Engineer: The target is a cupin domain-containing protein: MATGFSIVDPEEIPKEQFDTCETMVRKLTEPLGAIELRVNQVLVDPGEVTTPHTHEGQEEVFVAMTDGQISIDGEVHDVPEGGVVRVHPDTVRNLCNHTGDTHVWFAFGAPPVGSVDDFGAYVLSDEEA

The starting design is a 63-residue minibinder: YRLIIRELGPPFTEEMKAVFRELARAFREGPEVSLEYKLELIQEFEDLAEKHGVKIETELIEV

Here is the predicted structure of the unmutated complex.
């Protein structure tokens, strides 16, 4: 219920697992009191992948706080630290980490969908990853 | 195969999350995991959704 502004240190927010994978997230939307945006910090450990998904009606932007990797329609793209990725609501995406270091992202979505829980179309494929 | 799952509310229960994680893992492993096992997990997920009053849509597409 912030009026005007808020400041949050992500280190003070507990890490949680995503509902659909073992990757950890700090959910920042509620601590910030954000009303038009969903805000998450995602920490992708070596070897982890997040679940491929779309967000019908929600545009997402990812900011690489370290070097990072993102899969778009099953194709992996390297994103150097400071890189910014915009993903259309209908595009299948997931984060991945085929390196030896933890990748850290901030992820933003608008408009928000329902609660702060993950909503959207999950797209699971048993074809080559 | 491609499995599309839409979460329509209310949120998945902890039982559903556990099954979903196994379902996601089974698909990610590809052909090493049988289609029969994947179908069983889909059915279990759908049964849990109905049991707990959670609305979902599932669509399995051959690609």
């Amino acid at each position: 219920m912030a009026t005007g502004f808020s400041i949050v240190d992500p280190e003070e927010i507990p890490k949680e697992q995503f509902d659909t994978c073992e990757t950890m997230v700090r959910k920042l939307t509620e601590p910030l009191g954000a009303i038009e945006l969903r805000v998450n910090q995602v920490l992708v450990d070596p070897g982890e992948v997040t679940t491929p998904h779309t967000h019908e009606g929600q545009e997402e932007v990812f900011v690489a706080m370290t070097d990072g990797q993102i899969s778009i329609d099953g194709e992996v793209h390297d994103v150097p630290e400071g890189g910014v990725v915009r993903v259309h609501p209908d595009t299948v995406r997931n984060l991945c980490n085929h390196t030896g270091d933890t990748h850290v992202w901030f992820a933003f979505g608008a408009p928000p969908v329902g609660s702060v829980d993950d909503f959207g179309a999950y797209v699971l494929s048993d074809e080559e990853a | 195969y491609r499995l599309i799952i839409r979460e329509l509310g209310p949120p998945f229960t902890e039982e559903m999350k556990a099954v979903f994680r196994e379902l996601a893992r089974a698909f990610r492993e590809g052909p090493e995991v049988s289609l029969e096992y994947k179908l069983e997990l889909i059915q279990e997920f759908e049964d849990l959704a109905e049991k707990h009053g959670v609305k979902i849509e599932t669509e399995l597409i051959e690609v």

How does it sit?

Analyst: All structures and effects here come from computation, not experiment. The binder's first strand pairs with a target strand, with backbone hydrogen bonds from binder L3 and I5 to target L124 and Y122. On the binder's first helix, F20, A24 and F27 cover that same stretch, while K17, R21 and R25 face the target loop spanning Q17 to E22.

Engineer: What comes of R6→E in the binder's first strand, with P31→K in a loop?

Analyst: Predicted affinity is about the same, so neither is kept. R6 forms a salt bridge with target E56 and rests against target A121. Glutamate loses the bridge and only grazes A121, while K31 finds no steady partner. The bridge appears dispensable.

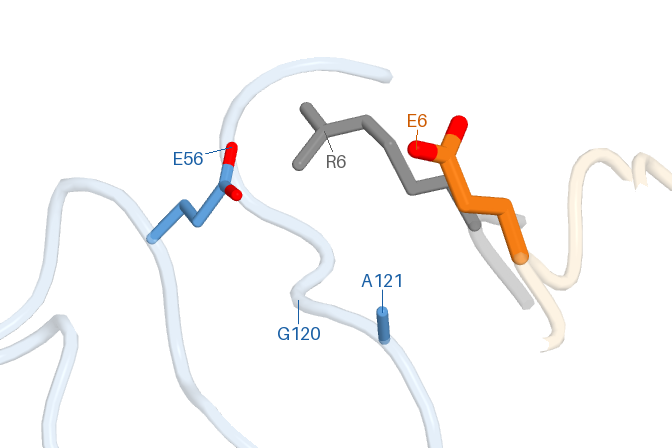
Binder R6→E near target E56, G120 and A121, with the old side chain gray, the new one orange and target residues blue. These views use one predicted model apiece and draw its polar contacts as dashes; the description keeps to bonds found in a majority of the models.

Engineer: And K17→Y with R21→L, both on the first helix?

Analyst: The pair is disfavored by the calculation. K17 makes a salt bridge with target D19, and R21 hydrogen-bonds to target Q17 and the backbone of F18 and D19. The variant has no reliable pose, so losing those polar contacts is only a plausible explanation.

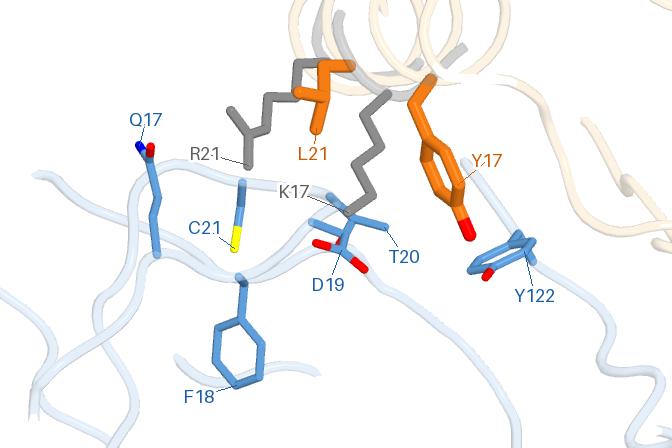
Binder K17→Y and R21→L beside target Q17 through C21 and Y122.

Engineer: What about R25→L, farther along that helix?

Analyst: It performs about equally in silico and is not kept. Leucine gives up a salt bridge to target E22 and gains no lasting contact. Binder R6 also loses its bridge to target E56, suggesting neither pairing contributes much.

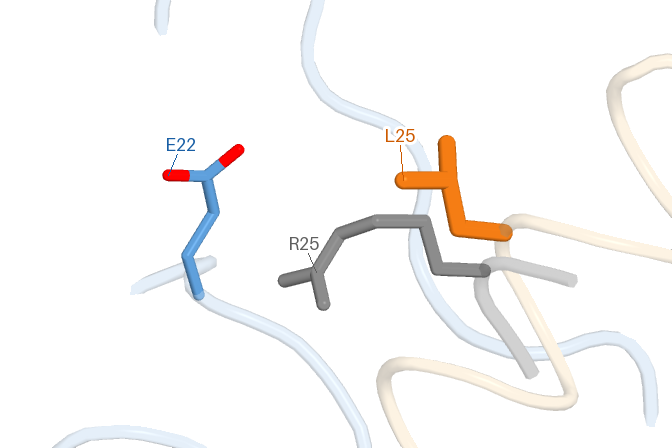
Binder R25→L beside target E22.

Engineer: How does E7→D in the strand fare with F27→R in the helix?

Analyst: That design is predicted to bind worse. Binder E7 lies against target F119, and F27 against target L124, S125 and D126. A charged arginine may suit L124 poorly, but the variant cannot be placed with confidence, and either change could be responsible.

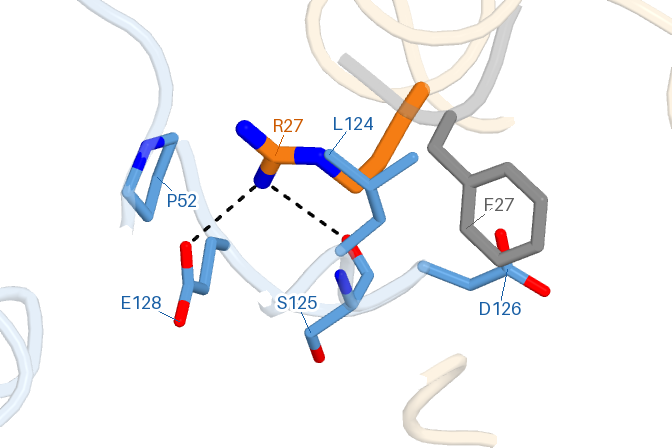
Binder F27→R near target L124, S125 and D126.

Engineer: What happens with R6→K and P31→K?

Analyst: This design outperforms the start in silico and becomes the current lead. K6 stays against target A121 without the bridge to target E56, and K31, like the proline, just brushes target D126. With K31 present, lysine thus does better than glutamate at position 6, though the contacts don't explain the gain over the start.

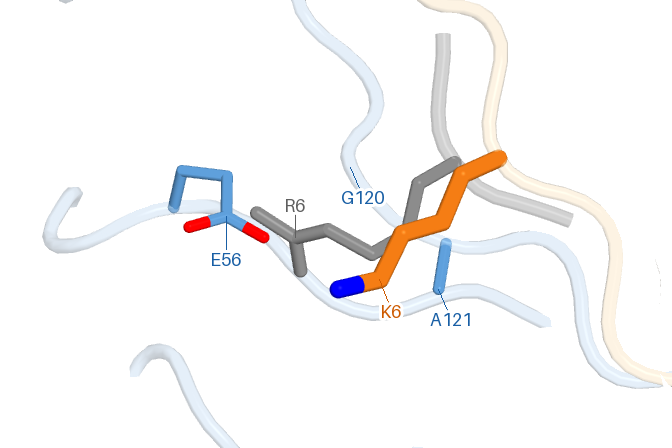
Binder R6→K near target E56, G120 and A121.

Engineer: On that background, what do the helix changes K17→R and F27→L do?

Analyst: Predicted affinity is lower. R17 touches target D19 but forms no salt bridge. The smaller L27 reaches target L124 but not S125 or D126, and binder K38 loses its bridge to D126. Binder F20 gains contact with target L124, apparently too little to compensate.

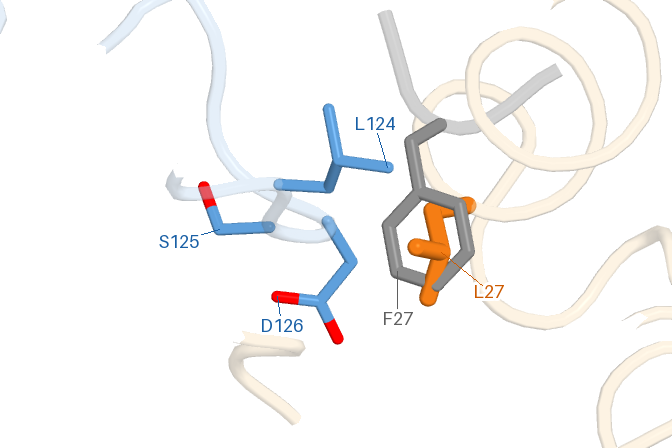
Binder F27→L beside target L124, S125 and D126.

Engineer: How about L8→I in the strand and K17→M in the helix?

Analyst: The result is expected to be a weaker binder. Position 8 has no steady contact either way. Methionine lies against target D19 and T20 but has no charge to pair with the aspartate. Binder K6, E7 and R21 also lose contacts with target A121, Y122 and Q17, respectively, so the cost may be spread out.

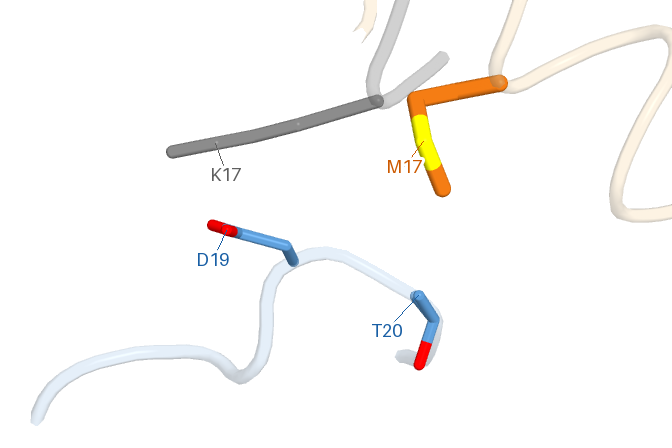
Binder K17→M beside target D19 and T20.

Engineer: And K6→Y with R28→I, late in the first helix?

Analyst: It underperforms the current lead in silico. Tyrosine preserves the contact with target A121, whereas isoleucine loses the one R28 makes with target V49. Arginine's reach may matter, although the tyrosine could share the blame.

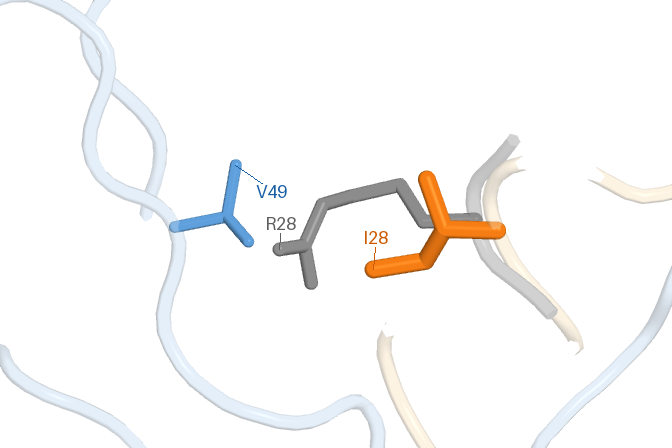
Binder R28→I near target V49.

Engineer: What does F27→K do alone?

Analyst: Predicted affinity is far lower, and no dependable pose emerges. A flexible, charged chain replaces the ring covering target L124, S125 and D126. Since this is the only change, it suggests that the site needs a broad hydrophobic surface, even with an aspartate nearby.

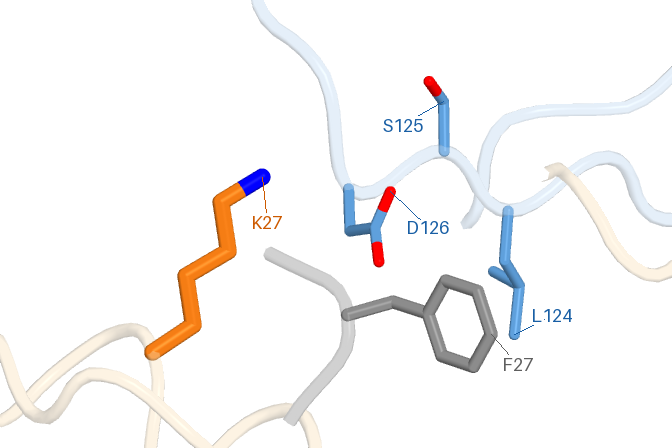
Binder F27→K, laid onto the earlier design's pose, beside target L124, S125 and D126.

Engineer: What about Y1→F at the N-terminus and E7→L in the strand?

Analyst: The calculation favors this pair, making it the current lead. F1 keeps the backbone hydrogen bonds to target D126 and adds one to E127. In the previous lead, E7 hydrogen-bonds to target Y122 but sits close to the negative charges of target D19 and D117. Leucine merely skims target F119, so its benefit, if any, may be relief from repulsion. Either change could supply the gain.

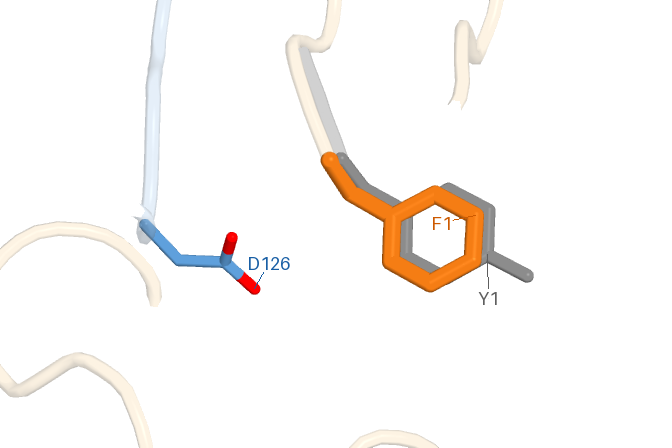
Binder Y1→F beside target D126.

Engineer: How do L7→V in the strand and R21→A in the helix fare?

Analyst: That design is predicted to bind far worse. Valine gains contact with target Y122, but alanine loses R21's hydrogen bonds to the backbone of target F18 and D19, along with its packing against T20 and C21. Removing that long hydrogen-bond donor is the likelier cause, though it isn't isolated.

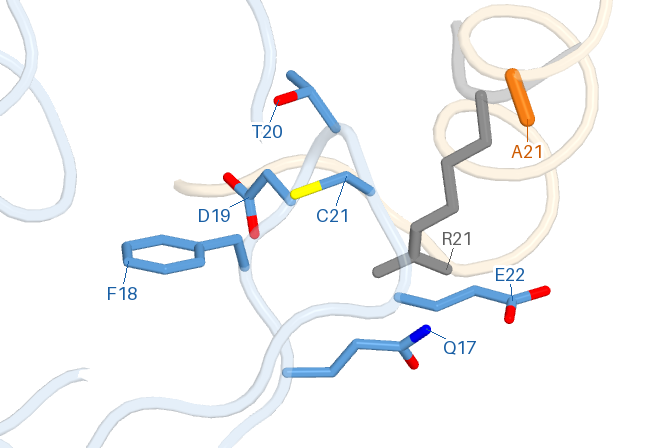
Binder R21→A near target Q17 through E22.

Engineer: And F1→M at the terminus?

Analyst: It is expected to be a stronger binder and becomes the current lead. Methionine retains the backbone hydrogen bonds to target D126 and E127 and also settles against D126. Its flexible chain may fit there more easily than a ring.

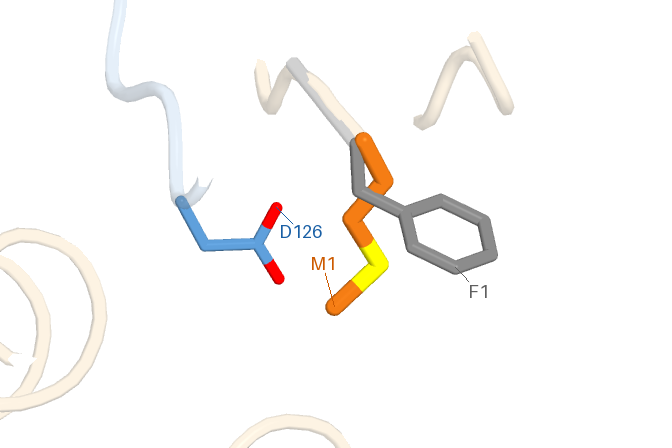
Binder F1→M beside target D126.

Engineer: What comes of F12→T, in the loop before the first helix, with F27→Y?

Analyst: The combination is disfavored by the calculation. F12 lies against target T20 and Y122, while the small threonine only grazes target D19. Y27 keeps the phenylalanine's contacts. Elsewhere, binder L7 gains target Y122 and binder A24 loses target L124. The missing ring at 12 is a reasonable suspect, but the added hydroxyl at 27 isn't cleared.

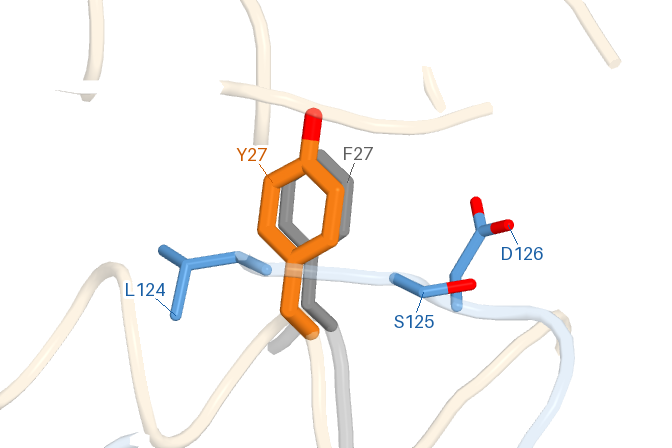
Binder F27→Y beside target L124, S125 and D126.

Engineer: Suppose M1→Y and K6→R restore two starting residues?

Analyst: Predicted affinity falls. Tyrosine keeps the hydrogen bonds to target D126 but loses the packing there and the bond to target E127. R6 rests on target A121, where K6 in the current lead only brushes target G120. The losses at the terminus may outweigh that added contact.

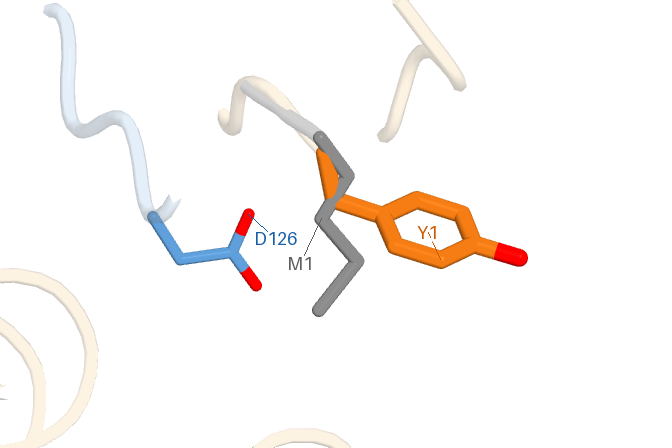
Binder M1→Y beside target D126.

Engineer: And M1→Y with L7→R in the strand?

Analyst: This underperforms by a wide margin in silico. Tyrosine loses the same contacts again. L7 scarcely reaches target V116, whereas arginine forms salt bridges with target D19 and D117. Those contacts don't explain the larger drop, and they show that new bridges need not improve a prediction.

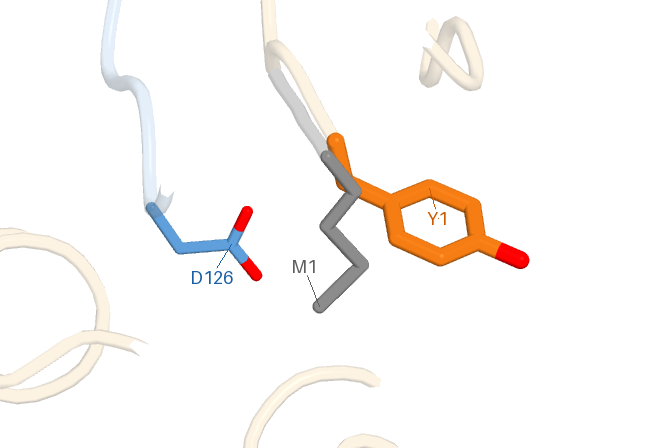
Binder M1→Y with target D126.

Engineer: What does the helix change K17→R do by itself?

Analyst: It is predicted to bind worse. Arginine keeps the positive charge and still touches target D19, but the salt bridge disappears. Lysine's length and compact charged tip probably suit that geometry better.

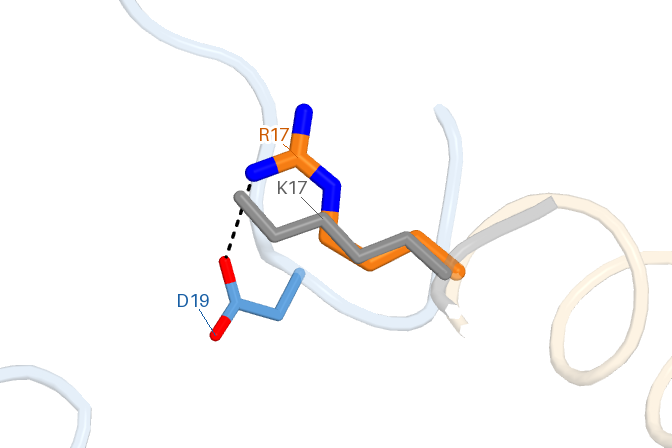
Binder K17→R beside target D19.

Engineer: How about I4→V in the strand?

Analyst: Predicted affinity is essentially unchanged, and the current lead stays. Both residues only skim target A121 and Y122, so trimming a carbon plausibly matters little. Binder R21 loses a hydrogen bond to the backbone of target C21 without evident cost.

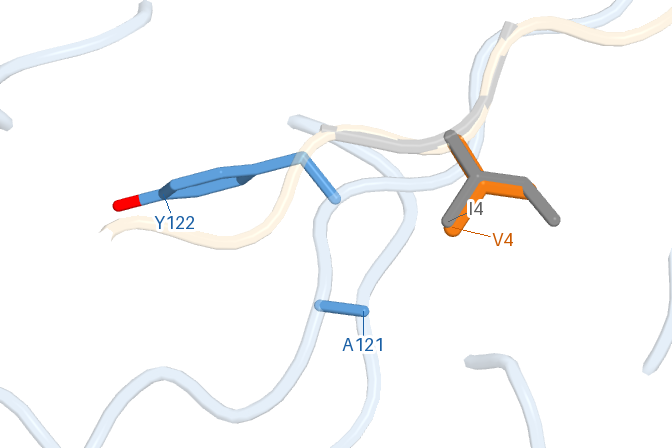
Binder I4→V near target A121 and Y122.

Engineer: Which design is best overall?

Analyst: The one carrying Y1→M, R6→K, E7→L and P31→K. It has a confidently modelled interface and is predicted to bind far better than the start: MRLIIKLLGPPFTEEMKAVFRELARAFREGKEVSLEYKLELIQEFEDLAEKHGVKIETELIEV

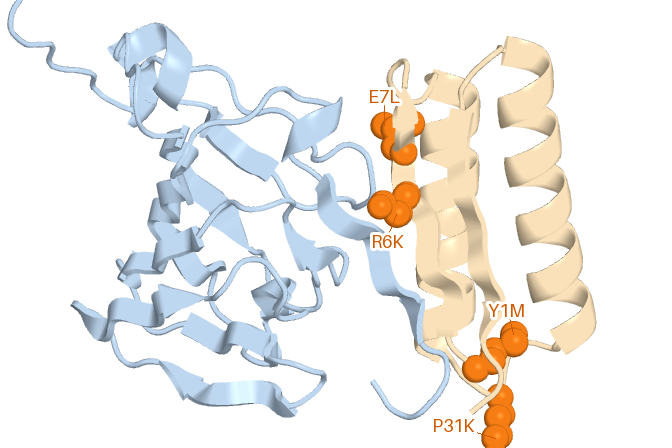
The final complex, with the target pale blue, the binder pale orange and side chains that differ from the start as orange spheres.

Engineer: What does this target want from a binder?

Analyst: The predictions favor backbone pairing from binder positions 1, 3 and 5 to target D126, L124 and Y122, with flexible methionine at 1. Binder F12, F20, L23, A24 and F27 supply hydrophobic cover around target Y122 and L124. At the target's D19 loop, the preferred designs keep lysine at 17 for the salt bridge and arginine at 21 for hydrogen bonds to the backbone. Paired changes also point, less firmly, to lysine at 6, uncharged leucine at 7 and arginine at 28.

The calculations argue against a positive charge at 27 or replacing K17, even with arginine, and probably against shrinking 12 or 21 or placing a charge at 7. Salt bridges to target E22 and E56 appear optional.